The target is a phosphatidylethanolamine-binding protein from Actinomycetes, possibly just one domain of it. The binder is a helical minibinder of 64 residues. Every structure here is modelled, and the outcomes rest on computed assessments of the interface, not on measured affinities.

Target sequence: MTGQPRGGIRMRSNDFDDHRTLPRWCGKDEGNRPPALEWDGVPEGTAELALICEDPDAPGGNFLHWLVSAIPPSTRGLGGGAELPPDAVEHRNDFGRRGWDGPRPPAGDQPHRYFFRLYAVSRPLRLTAESTSDDLRDALHGAELAHGDLVGLYQR

Starting binder: MSAEEKELKGYSDEELADVIAYYFSGALKNGKDGEFVEKVIEKFSHYENKELYERIIRVMYKML

Here is the predicted structure of the unmutated complex.
Amino acid sequence: MTGQPRGGIRMRSNDFDDHRTLPRWCGKDEGNRPPALEWDGVPEGTAELALICEDPDAPGGNFLHWLVSAIPPSTRGLGGGAELPPDAVEHRNDFGRRGWDGPRPPAGDQPHRYFFRLYAVSRPLRLTAESTSDDLRDALHGAELAHGDLVGLYQR
Amino acid sequence: MSAEEKELKGYSDEELADVIAYYFSGALKNGKDGEFVEKVIEKFSHYENKELYERIIRVMYKML
């Protein structure tokens, strides 16, 4: 890459390209597995990483598909069948279950955008599995050192 | 019957809850139970299959 990514962290996937279609098997009804995600550029001084996947195109508003916090700063990827680090916290998603639940946009909609975002923070966020995406946003205030993002598309 | 209604007819209660959450989780997670109930009724009350509508309403109440 010739330039620095906007948030300082470069995210990528072997399973899809940025702003391109997610694999079919990511879908809630198709295989319900998160795609493989990898990143670099985690700054020195990072105490914790947090990874979120949201669909802002959902009819009810920004829909939480995946939130993982307390990720060790040395971690360089998640998803794609990788085990979570032992101390990482999987949060309750907006379907009401902990961890990943994949895309299930209404049949006939334009493709929905699924934003994967990684945050590197200077201090522990101290979130629990019941903390929401809004709690994450509040906790990031004054703590964020860097972020990266990757966008996948999905349509039924 | 709409394509959506035909699809939902075969759903389990868990699958119906997922559909309701996808449309209206914003109201539900923000504690706006009255708004959540009104929106669920507004979306589904015109279904031709009244047994399905009644199931959706029961599932909605379990989500509160």
């Amino acid at each position: 890459m010739t330039g620095q990514p906007r948030g300082g962290i470069r995210m990528r996937s072997n399973d899809f390209d940025d702003h391109r279609t997610l694999p079919r098997w990511c879908g809630k009804d198709e295989g319900n597995r998160p795609p493989a995600l990898e990143w670099d550029g985690v700054p020195e001084g990072t105490a914790e990483l947090a990874l979120i996947c949201e669909d802002p195109d959902a009819p009810g508003g920004n829909f939480l598909h995946w939130l993982v916090s307390a990720i060790p700063p040395s971690t360089r990827g998640l998803g794609g069948g990788a085990e979570l680090p032992p101390d990482a916290v999987e949060h309750r998603n907006d379907f009401g279950r902990r961890g990943w639940d994949g895309p299930r946009p209404p049949a006939g909609d334009q493709p929905h955008r699924y934003f994967f975002r990684l945050y590197a923070v200077s201090r522990p966020l101290r979130l629990t599995a019941e903390s929401t995406s809004d709690d994450l946003r509040d906790a990031l205030h004054g703590a964020e050192l860097a972020h990266g993002d990757l966008v996948g598309l999905y349509q039924r | 019957m709409s394509a959506e209604e035909k699809e939902l007819k075969g759903y389990s209660d868990e699958e119906l809850a997922d559909v309701i959450a996808y449309y209206f989780s914003g109201a539900l997670k923000n504690g706006k139970d009255g708004e959540f109930v009104e929106k669920v009724i507004e979306k589904f009350s015109h279904y031709e299959n009244k047994e399905l509508y009644e199931r959706i309403i029961r599932v909605m109440y379990k989500m509160l």

The site is mostly loops, with strands supplying D55, F63 and H112. On the binder's second helix, Y22 hydrogen-bonds to the target's D55 and H112 and rests among A58, P59, F63, F95, P105 and P106, while Y23 leans on P59. Binder residues E7, E14 and K29 form salt bridges with the target's R156, R97 and D94, respectively. The binder's D18 pairs with target K28 and R97, and its Y11 meets target R104.

Each trial alters the binder's working design, the best so far, and is compared with it.

If G34E were adopted, would it be worth keeping for binding? No, predicted binding declines. G34, in the binder's third helix, has no lasting contact with the target, and with glutamate there the complex cannot be modelled confidently. The contacts offer no explanation.

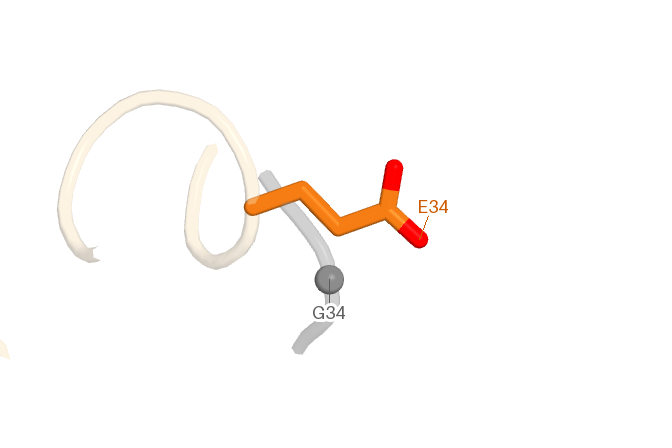
G34E laid onto the earlier pose, with no target residue near enough to draw; close-ups show old side chains in gray, new ones in orange and target residues in blue. In every panel, a dashed line is a polar contact in that particular model; the discussion ignores those that don't recur across predictions.

Does L28I reduce how well the binder holds the target? Yes, the predicted hold is reduced. L28 lies in the second helix without steadily touching the target, and the variant has no reliable placement. Isoleucine branches close to the backbone and suits helices less well than leucine, so the cost may arise within the binder.

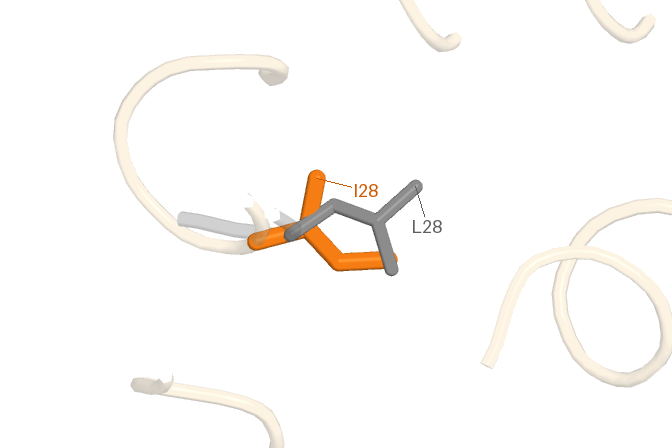
L28I, with no target residue close enough to show.

Does E14T lose or gain affinity relative to the working design? It is predicted to lose a great deal. E14, early in the second helix, pairs with the target's R97, whereas the threonine variant yields no trustworthy complex. Threonine is uncharged, short and a poor helix former, and this trial cannot say which property matters.

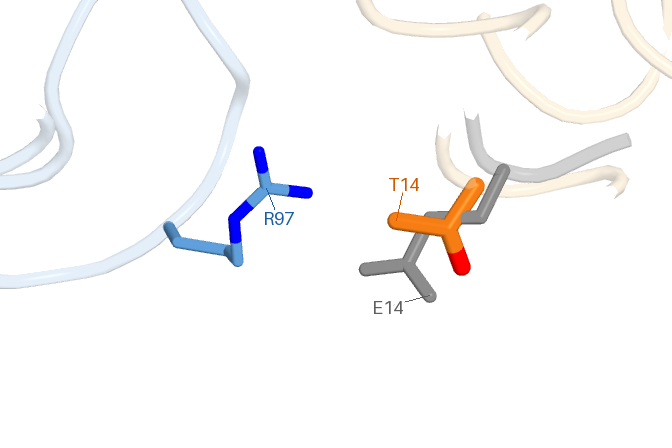
E14T beside the target's R97.

Would K29A be worth adopting? No, computed binding falls sharply. K29 lies against the target's D94 and forms a salt bridge with it. With alanine, the binder's position becomes uncertain, plausibly because a methyl group offers the carboxylate no polar partner.

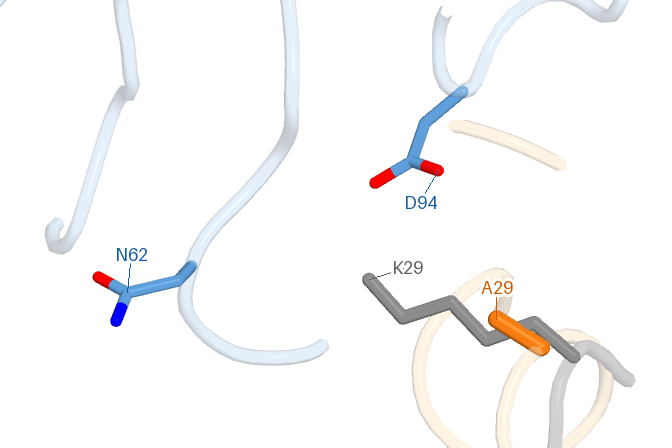
K29A with the target's N62 and D94.

Does S25K loosen the binder's hold? Yes, the modelled hold is much weaker. S25, on the second helix, only grazes the target's F63 and D94, and no dependable arrangement emerges with lysine. A nearby acid might seem to welcome a positive charge, but the space may be too tight for so long a side chain.

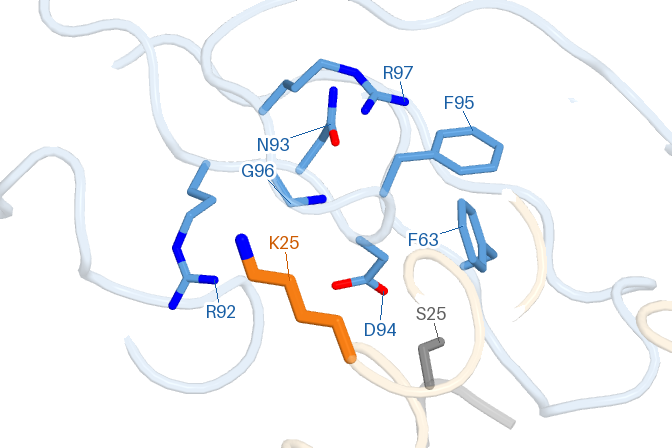
S25K laid onto the earlier pose, near the target's F63 and residues R92 to R97.

Is affinity lost or gained with K9L? The prediction is a gain, and L9 enters the working design. Neither residue at this first-helix position keeps contact with the target. The one new encounter, binder E15 approaching target D29, brings like charges together and hardly explains the improvement. Leucine may instead steady the binder's own fold.

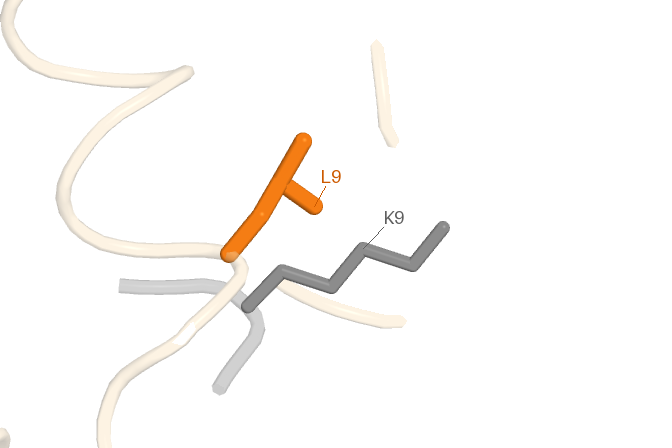
K9L, with no target residue within drawing range.

If E7I/Y11N/Y23N were adopted, would it be worth keeping? No, predicted binding declines steeply. In the working design, E7 on the first helix pairs with the target's R156, Y11 in the following loop brushes R104 and R156, and Y23 rests on P59. The variant gives up an acid and both aromatic rings and cannot be placed with confidence. Any of these losses could matter, so none can be singled out.

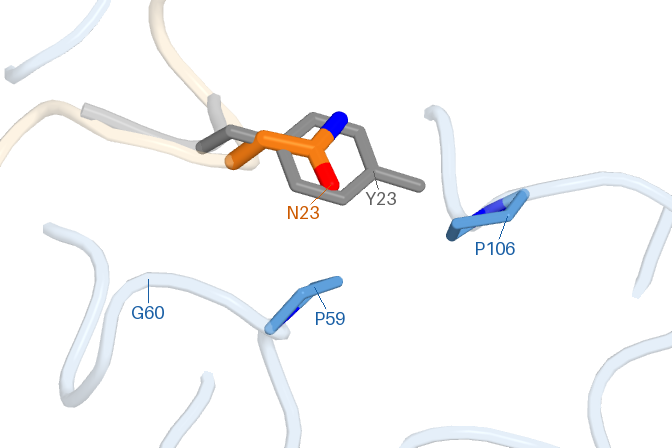
Y23N with the target's P59, G60 and P106.

Does H46E reduce the binder's hold on the target? No, the computed hold becomes firmer, and E46 is carried forward. This loop position makes no sustained contact as either histidine or glutamate. An effect on the loop's shape or the binder's overall charge is possible, but the contacts leave the gain unexplained.

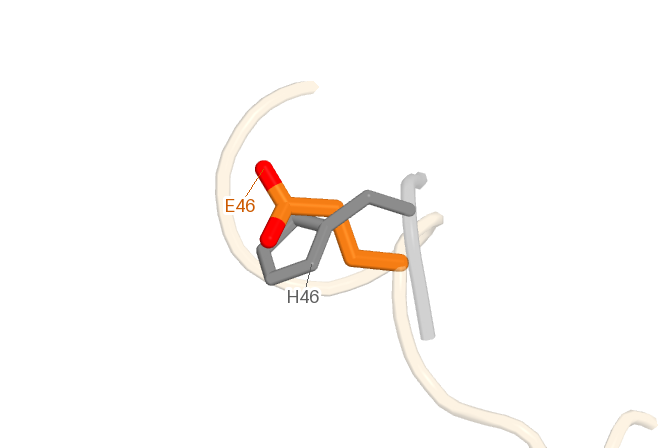
H46E, with no target residue nearby to draw.

Does A21R/A27L/G34E lose or gain affinity? It gains in the prediction, and all three substitutions join the working design. A21, on the second helix, already touches the target's F95. Arginine preserves that contact and adds a hydrogen bond to the F95 backbone, which suits a long side chain ending in hydrogen-bond donors. Positions 27 and 34 stay clear of the target before and after. This trial cannot divide the credit, though it shows that G34E, unfavorable alone earlier, can be part of a better design.

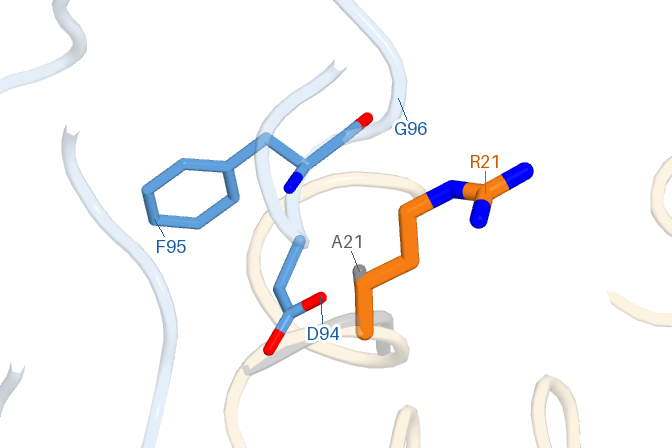
A21R with the target's D94, F95 and G96.

Would the reversal R21A be worth keeping? No, expected binding drops greatly. Alanine cannot make arginine's hydrogen bond to the target's F95 backbone, and the model no longer settles on a convincing complex. Since L27 and E34 remain, this isolates R21 as important to the working design, probably through that bond. Earlier designs manage with alanine, so the size of the loss may depend on the accompanying substitutions.

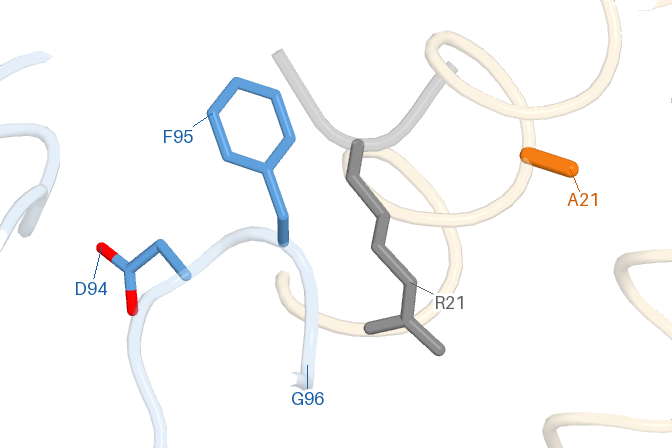
R21A laid onto the earlier pose, beside the target's D94, F95 and G96.

Does K29R weaken the hold? No, the predicted hold is essentially unaffected, and K29 stays. Arginine retains the salt bridge to the target's D94 and lies against T132 instead of along D94. Either basic side chain appears to satisfy the acid, and reaching T132 brings no evident benefit.

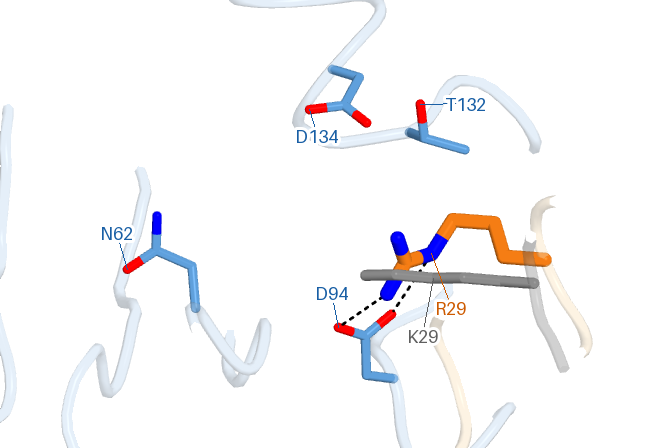
K29R with the target's N62, D94, T132 and D134.

Against the working design, does R21A/S25H/V40M lose or gain affinity? It loses heavily in the computation, with no credible bound arrangement. The substitutions remove R21's bond to the target's F95, enlarge S25, which now sits against D94, and change V40, a third-helix residue without steady target contact. Histidine might crowd the site, but R21A alone already causes a large loss, so the other two cannot be judged.

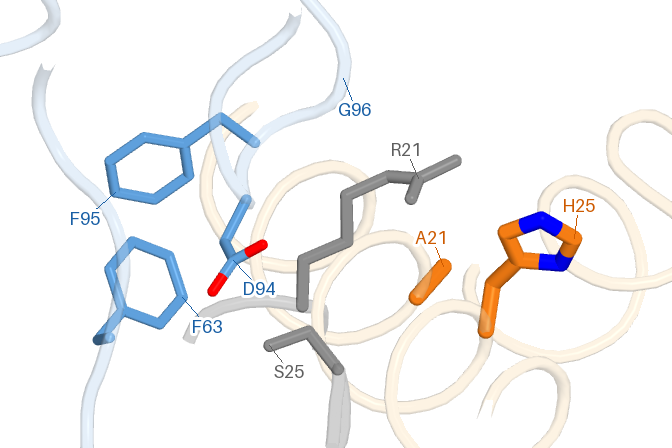
R21A and S25H laid onto the earlier pose, with the target's F63, D94, F95 and G96.

If E14Q were adopted, would binding benefit? Not especially; predicted binding barely changes, and E14 is retained. Glutamine has glutamate's length without its charge, and the salt bridge to the target's R97 dwindles to a glancing touch. The bridge thus seems dispensable in this design, perhaps because the binder's D18 also pairs with R97.

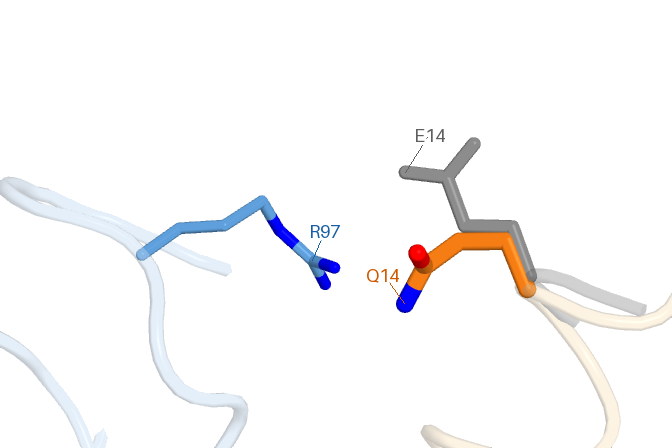
E14Q next to the target's R97.

Does E14D reduce the hold? No, the modelled hold is about the same, and the working design stands. The shorter acid has no steady contact with the target, and the binder's Y11 also stops resting on target R104. With both glutamine and aspartate tolerated, the earlier loss with threonine may reflect its branched shape or a more fragile starting design, rather than the missing bridge alone.

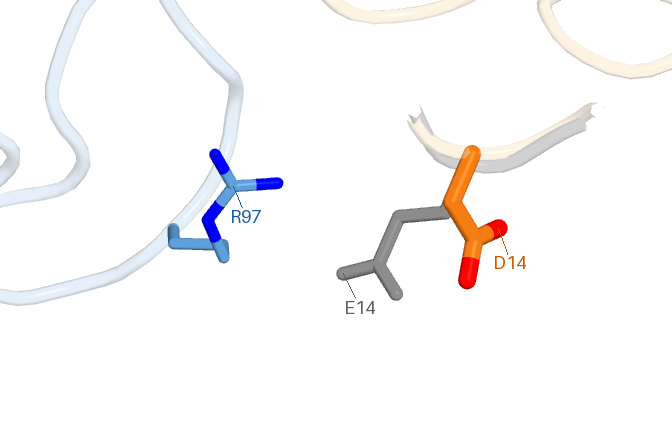
E14D and the target's R97.

Does K29N lose or gain affinity? Neither, according to the prediction, so lysine remains. Asparagine replaces the salt bridge to the target's D94 with a hydrogen bond. Lysine, arginine and asparagine can all donate to a carboxylate, whereas alanine cannot. This suggests that a polar partner matters more than charge, although alanine is tested only in the starting design.

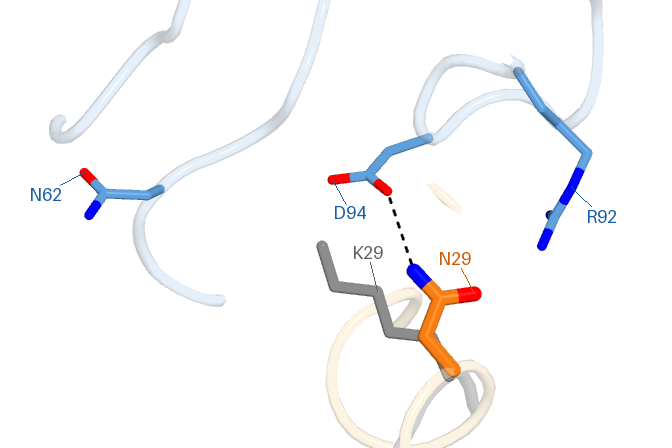
K29N with the target's N62, R92 and D94.

Would E7R be worth adopting? No, predicted binding declines greatly. The salt bridge to the target's R156 gives way to two positive side chains close together, and the binder's Y11 loses its packing against target R104. Repulsion probably unsettles this edge of the interface.

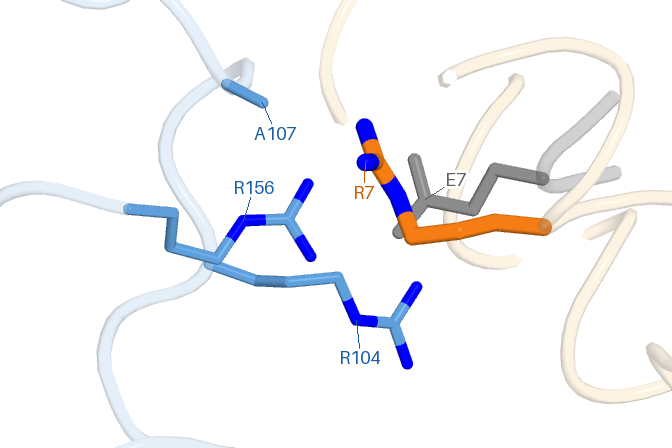
E7R with the target's R104, A107 and R156.

The best design overall carries K9L/A21R/A27L/G34E/H46E. It is predicted to bind far better than the starting binder, with a confidently modelled interface, although R21 is the only new residue in steady contact with the target.

Final binder: MSAEEKELLGYSDEELADVIRYYFSGLLKNGKDEEFVEKVIEKFSEYENKELYERIIRVMYKML

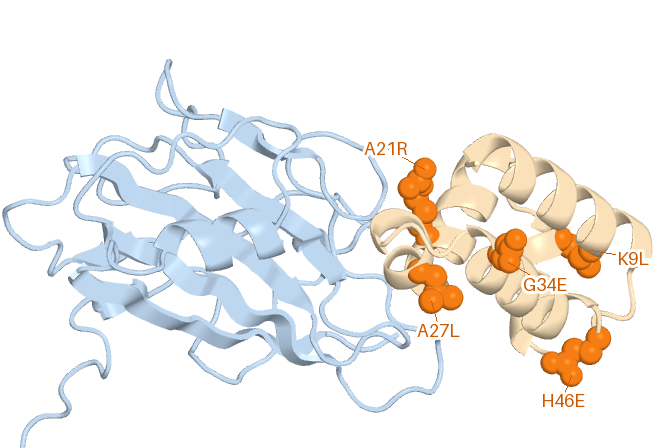
The whole final complex, with the target in pale blue, the binder in pale orange and side chains that differ from the start as orange spheres.

The predictions favor a binder that presents its second helix to the target's loops. Binder Y22 sets its ring among the target's A58, P59, F63, F95 and P106 and its hydroxyl by D55 and H112, with Y23 on P59 and D18 pairing with target K28 and R97. These contacts persist from start to finish, though none is tested alone. The direct evidence favors arginine at binder position 21 to reach the F95 backbone, an acid at 7 facing R156, and a hydrogen-bond donor at 29 for D94. Position 25 seems best kept small, while 14 accepts glutamate, glutamine or aspartate in the improved design.

The predictions disfavor arginine at 7, alanine at 29, lysine at 25, threonine at 14, isoleucine at 28 and a return to alanine at 21. They also reward leucine at 9 and glutamate at 46, so positions that make no steady contact with the target still deserve attention.